# Side-chain swaps in a minibinder for a GIY-YIG protein

The target is a bacterial GIY-YIG domain-containing protein.

Target sequence: MFQEPKKYKENGHFFFEPKNELEKVCTAPKDKDGVFKVLELRNGKIELVYIGFSNSGGLYNEIVNGLHFDKNPRNTGWTYQTIKDKTDALDVYWYVTDGKDNQKKEQVEMLKEFVEITGKLPKWNK

Starting binder sequence: DAAKEIKAAIEEFNEGDKAIRAANDESLSEKELVEAKLEAYNKLYEKISSVLDKYADLKDDPEYKGLLDELAKVQDKIHERNKALFKKRSELNN

Structure prediction before any mutation:
């Protein structure tokens, strides 16, 4: 069961289908940094597949450009993963942090909690 | 024998789908109910996929093609049901 953290005063989410343009559906702020979680619907299952953060470029840019991985010129990170994995839909949750490297610390804490519960990293965190 | 198993999977979906759509557990929040329905459809999806995989070699056999096509359409129905439920879950988080 995926629960929203209560401690982040500024937060939101958006629904994404592969036919959408991420730029048009992403609700994350362009000028604030934080953490985000990606839930995937694929083959009837909901799975948390990625936990990320923005360091200095803002949540919108980090989410839209999907810079988790991949130097392939045609690829845009986890957007490429949705095509590769034939993802049915995503629900992306973002949370603003207060900007003193808290976003990286928060992302690591979220990863640790996920590993404690499931025994593995989210599949797009490798 | 294959035909019997394929027909049974289709009927299992028909009965399961009917039960899932009718399900109402007042002890669950609306979001928890949606999540429970998604899990129930996941079990049906896995069963359907298992039967499709088992008889994949028969997909071009005229005796079985119609039944396997029908089973694949059932799988498509689960996909659409789950997308609608996942979107509803997202809306409940607004």
């Amino acid at each position: 069961m995926f629960q929203e953290p209560k401690k982040y005063k500024e937060n939101g989410h958006f629904f994404f289908e592969p036919k959408n343009e991420l730029e048009k559906v992403c609700t994350a702020p362009k000028d604030k940094d934080g953490v985000f979680k990606v839930l995937e619907l694929r083959n009837g299952k909901i799975e948390l597949v990625y936990i990320g953060f923005s360091n200095s470029g803002g949540l919108y840019n980090e989410i839209v450009n999907g810079l988790h991985f991949d130097k392939n010129p045609r690829n845009t990170g986890w957007t490429y993963q949705t095509i590769k994995d034939k993802t049915d839909a995503l629900d992306v949750y973002w949370y603003v942090t207060d900007g003193k490297d808290n976003q990286k610390k928060e992302q690591v804490e979220m990863l640790k909690e996920f590993v404690e519960i499931t025994g593995k990293l989210p599949k797009w965190n490798k | 024998d294959a035909a019997k198993e394929i027909k049974a999977a289709i009927e299992e979906f028909n009965e399961g789908d009917k039960a899932i759509r009718a399900a109402n557990d007042e002890s669950l929040s609306e979001k928890e109910l949606v999540e429970a329905k998604l899990e129930a459809y996941n079990k049906l999806y896995e069963k359907i996929s298992s039967v499709l995989d088992k008889y994949a070699d028969l997909k071009d056999d005229p005796e079985y093609k119609g039944l396997l096509d029908e089973l694949a359409k059932v799988q498509d129905k689960i996909h659409e049901r789950n997308k609608a439920l996942f979107k509803k879950r997202s809306e409940l988080n607004n």

All structures and outcomes here are computed predictions, not laboratory measurements.

## Mutant 1

Q: What comes of swapping binder asparagine 42 to glutamine and glutamate 46 to asparagine, both in helix 2?

A: Little change is expected, so the starting design remains the parent sequence. Gln42 meets target Gly44 and Lys45 just as the shorter amide does, and position 46 gives up only a faint contact with Lys45.

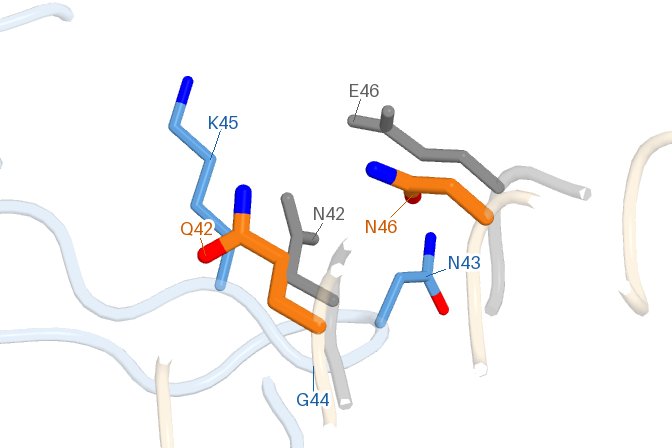
Asparagine 42 to glutamine and glutamate 46 to asparagine (old side chains gray, new orange), with target Asn43, Gly44 and Lys45 (blue). Only one of the repeated predictions is pictured each time, with dashes for its possible hydrogen bonds; a bond that most other predictions lack is treated as absent in the text.

## Mutant 2

Q: Near the binder's C-terminus, how do serine 90 to lysine and asparagine 94 to histidine fare?

A: They are expected to hurt greatly. Both original residues hydrogen-bond to target His13, and Ser90 also to target Asp91. The mutant cannot be placed reliably. Larger side chains may disrupt these bonds, but neither swap is tested alone.

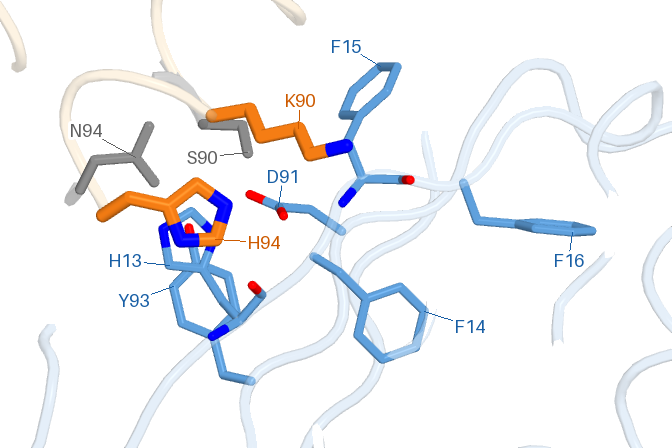
Serine 90 to lysine and asparagine 94 to histidine, overlaid on the parent's pose near target His13 and Asp91.

## Mutant 3

Q: What does phenylalanine 86 to tryptophan do in the binder's helix 3?

A: It is expected to hurt badly. Phe86 nestles against the target's strands, among Phe15, Leu39, Glu40, Leu41, Ile46, Ala89, Leu90 and Asp91. Tryptophan yields no dependable binding arrangement, perhaps because its double ring fits this largely hydrophobic patch poorly.

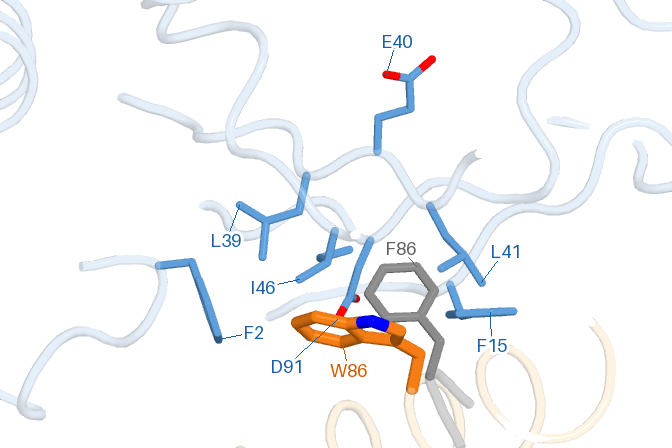
Phenylalanine 86 to tryptophan, with target Phe15, Leu39, Leu41 and Ile46.

## Mutant 4

Q: What about binder lysine 83 to asparagine with phenylalanine 86 to isoleucine?

A: The pair is expected to hurt severely. It removes both a salt bridge to target Glu17 and the ring on the hydrophobic patch. The binder's placement becomes uncertain, and the two effects cannot be separated.

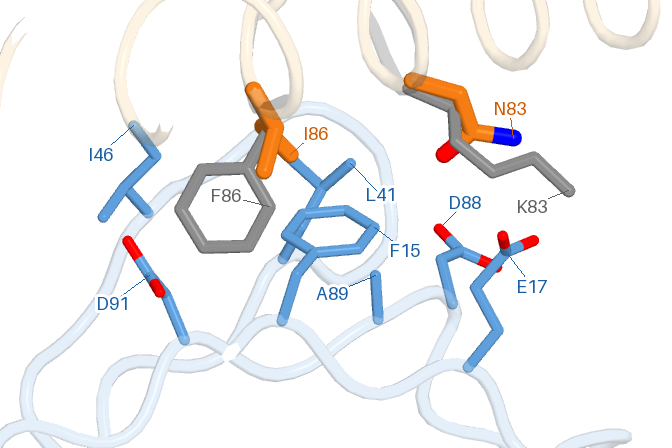
Lysine 83 to asparagine and phenylalanine 86 to isoleucine, overlaid on the parent's pose near target Phe15, Glu17 and Leu41.

## Mutant 5

Q: How does lysine 83 to valine, in helix 3, affect the binder?

A: It is expected to help greatly, and this mutant becomes the parent sequence. Valine gives up the salt bridge but still touches target Glu17, and adds target Phe15. A compact nonpolar group seems to suit the patch's edge better than a long, charged one. Elsewhere, binder Tyr45 loses its packing against target Asn43.

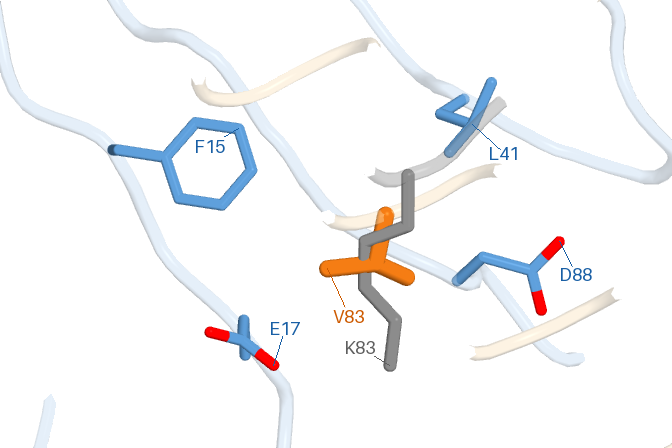
Lysine 83 to valine, with target Phe15, Glu17, Leu41 and Asp88.

## Mutant 6

Q: With Val83 in place, what follows from binder phenylalanine 86 to leucine?

A: This swap is expected to hurt a great deal, and it leaves no trustworthy model of the complex. Leucine is hydrophobic too, so the patch around target Phe15 and Leu41 probably also needs the ring's flat shape and reach.

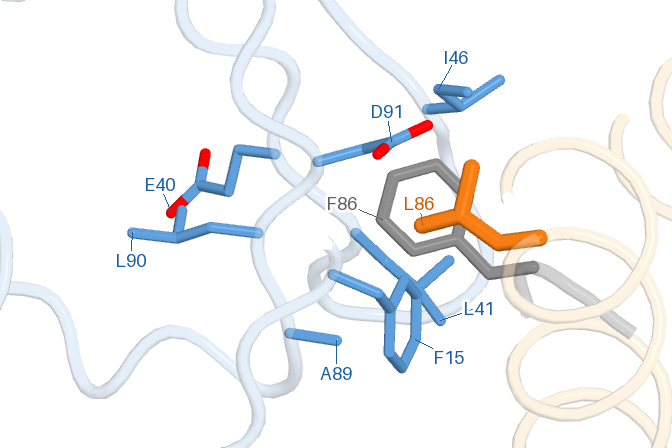
Phenylalanine 86 to leucine, with target Phe15, Leu41 and Ile46.

## Mutant 7

Q: How does the Val83 binder respond to phenylalanine 86 to tryptophan?

A: Tryptophan is again expected to hurt badly. Phenylalanine's broad contact with the target's strands gives way to an unreliable placement, so valine nearby does not appear to help accommodate the larger ring.

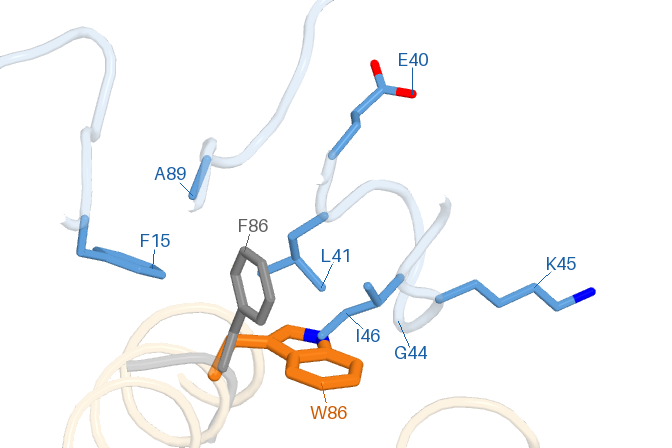
Phenylalanine 86 to tryptophan, with target Phe15, Glu40, Leu41 and Ile46.

## Mutant 8

Q: What happens with binder leucine 38 to threonine in helix 2 and asparagine 82 to phenylalanine in helix 3?

A: Together they are expected to help, and both join the parent sequence. Thr38 loses leucine's contact with target Ile46 and only grazes Gly44. Where Asn82 merely brushes target Leu41 and Gly44, Phe82 lies against both and against Asn43. Binder Tyr45 and His79 also gain contacts with Asn43, including a hydrogen bond from Tyr45. Better coverage of this target loop may explain the gain, though neither swap is isolated.

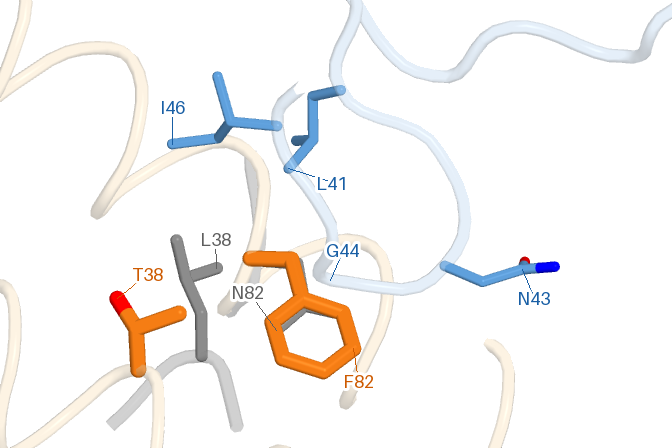
Leucine 38 to threonine and asparagine 82 to phenylalanine, with target Leu41, Asn43, Gly44 and Ile46.

## Mutant 9

Q: What is the effect of binder phenylalanine 82 to methionine?

A: It is expected to hurt greatly. Methionine keeps target Leu41 and Gly44 but misses Asn43. Binder His79 also loses its packing with Asn43, and Val83 with target Phe15 and Glu17. New contacts, including a salt bridge from binder Glu46 to target Lys45, do not compensate. The rigid ring may help seat its neighbours.

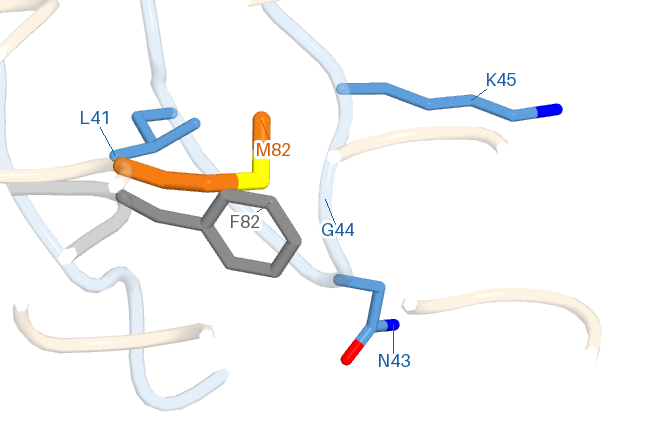
Phenylalanine 82 to methionine, with target Leu41, Asn43 and Gly44.

## Mutant 10

Q: How do binder asparagine 42 to glutamate and phenylalanine 86 to tryptophan fare together?

A: They are expected to hurt severely. Position 42 stays in only light contact with the target loop. Trp86 retains phenylalanine's partners and adds target Glu40, while binder Arg89 loses target Ile46. Touching more residues need not mean fitting better.

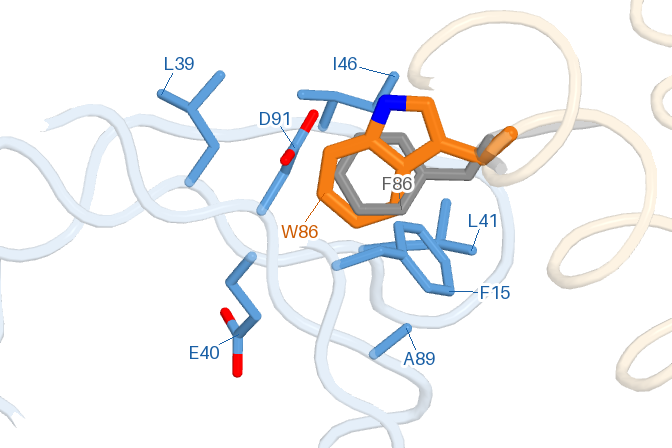
Phenylalanine 86 to tryptophan, with target Phe15, Leu39, Glu40 and Ile46.

## Mutant 11

Q: What does phenylalanine 86 to tryptophan do alone in the binder carrying Phe82?

A: By itself it is expected to hurt badly. Trp86 stays on the patch but loses target Ala89 and Leu90, and binder Val83 loses target Leu41. The extra bulk may keep helix 3 from settling properly.

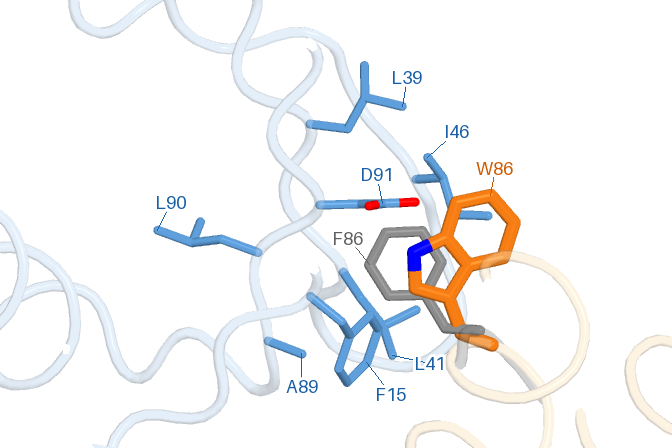
Phenylalanine 86 to tryptophan, with target Phe15, Leu41, Ala89 and Leu90.

## Mutant 12

Q: And binder asparagine 42 to glutamate on its own?

A: This is expected to hurt, though less severely. Asn42 only skims target Asn43 and Gly44, whereas Glu42 rests against target Lys45 and forms a salt bridge with it. That looks favorable, so the contacts do not explain the result.

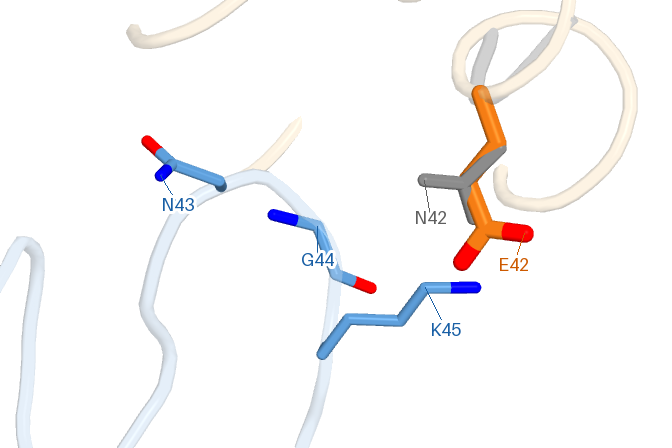
Asparagine 42 to glutamate, with target Asn43, Gly44 and Lys45.

## Mutant 13

Q: What comes of pairing binder lysine 59 to isoleucine, in helix 2, with phenylalanine 86 to tryptophan?

A: The combination is expected to hurt greatly. Neither side chain at 59 makes lasting contact with the target. Trp86 adds target Glu40, while binder Arg89 loses target Ile46. Given mutant 11, tryptophan alone could account for the decline.

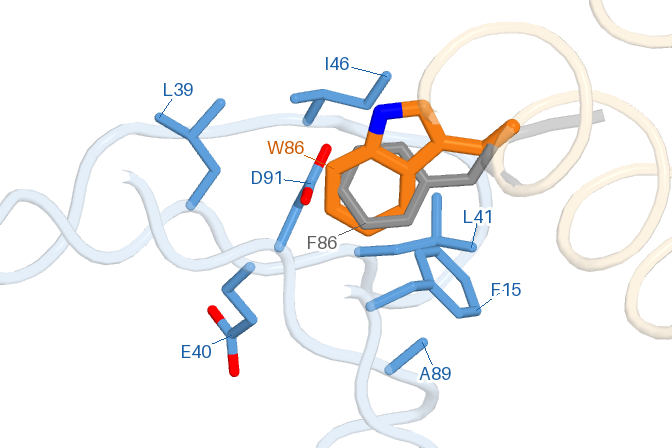
Phenylalanine 86 to tryptophan, with target Phe15, Glu40, Ile46 and Asp91.

## Mutant 14

Q: How does the binder's helix 3 take phenylalanine 82 to methionine plus asparagine 93 to leucine?

A: These swaps are expected to hurt a great deal. Met82 keeps only target Gly44. Leucine's side chain cannot reproduce the hydrogen bond to target Tyr93, and just brushes it and Glu4. The backbone hydrogen bond between binder Ser90 and target His13 also disappears. Since Met82 is harmful alone, the share due to Leu93 is unclear.

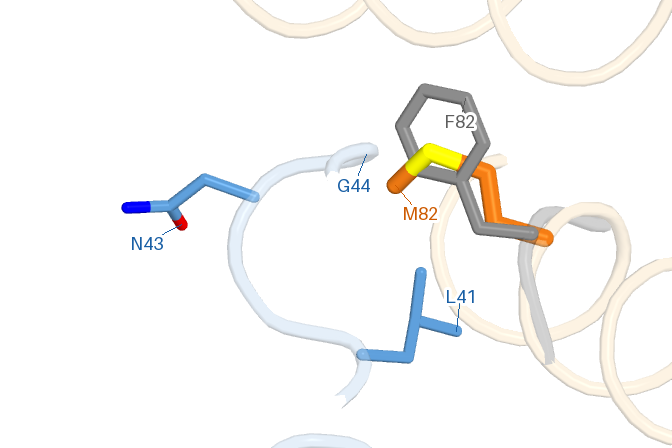
Phenylalanine 82 to methionine, with target Leu41, Asn43 and Gly44.

## Mutant 15

Q: What if binder phenylalanine 82 to methionine accompanies phenylalanine 86 to tryptophan?

A: Like each swap alone, the pair is expected to hurt severely. The original rings cover the target's Asn43 loop and hydrophobic patch. With both replaced, the modelled complex is too uncertain to assign new contacts.

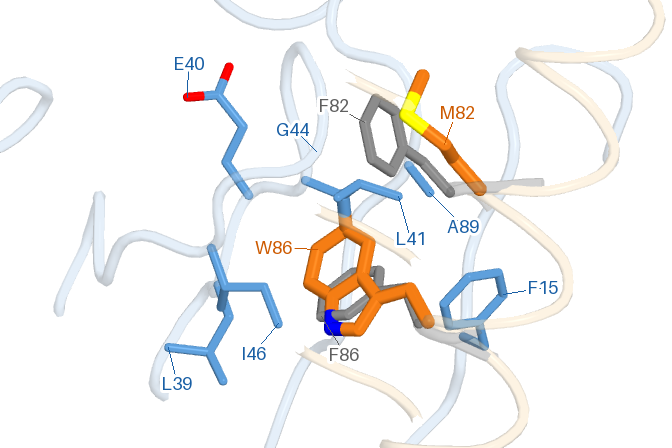
Phenylalanine 82 to methionine and phenylalanine 86 to tryptophan, with target Phe15, Leu41, Gly44 and Ile46.

## Mutant 16

Q: What results from binder phenylalanine 86 to tryptophan with arginine 89 to histidine, one helical turn along?

A: They are expected to hurt badly. Trp86 keeps only target Phe15, Leu41 and Ile46, and the shorter His89 loses arginine's contact with Ile46. Histidine does not rescue tryptophan, and its own effect is unknown.

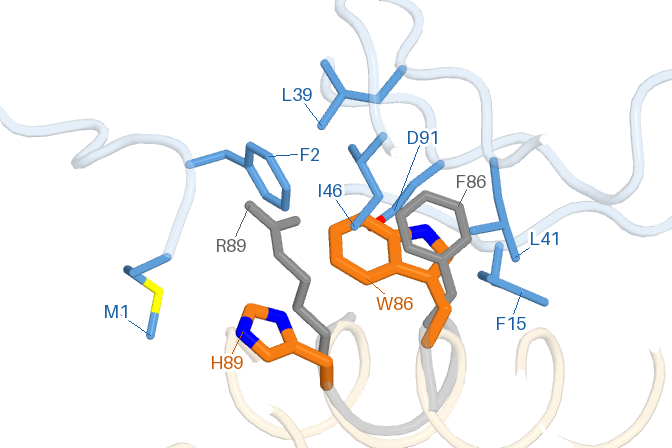
Phenylalanine 86 to tryptophan and arginine 89 to histidine, with target Phe15, Leu41 and Ile46.

## What this target wants from a binder

The best design is mutant 8, carrying Thr38, Phe82 and Val83. It is predicted to bind far better than the starting design, with a confidently modelled interface.

Final binder sequence: DAAKEIKAAIEEFNEGDKAIRAANDESLSEKELVEAKTEAYNKLYEKISSVLDKYADLKDDPEYKGLLDELAKVQDKIHERFVALFKKRSELNN

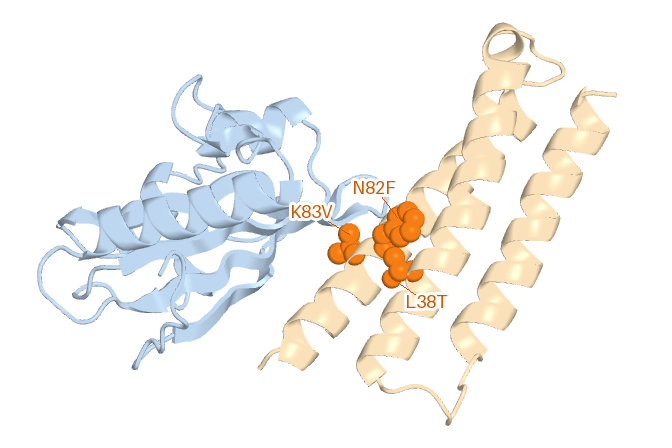
The final complex, with the target pale blue, the binder pale orange and side chains that differ from the start as orange spheres.

The predictions favor a hydrophobic face on binder helix 3. At its center, Phe86 covers the target's strands around Phe15, Leu39, Leu41 and Ile46. Beside it, they favor a small nonpolar valine at 83 and an aromatic phenylalanine at 82, which lies over target Leu41, Asn43 and Gly44.

Polar binder residues surround this core. Tyr45 hydrogen-bonds to target Asn43, His79 to Asp88, Ser90 to His13 and Asp91, Asn93 to Tyr93, and Asn94 to His13. Binder Lys87 and Arg89 lean on target Phe15 and Ile46, respectively. These seem worth keeping, though none is swapped alone.

The predictions argue against tryptophan or leucine at binder position 86, methionine at 82 and glutamate at 42, while isoleucine at 86 fares poorly in its one paired test. At the positions tried, they favor well-fitted nonpolar side chains over sheer bulk or salt bridges.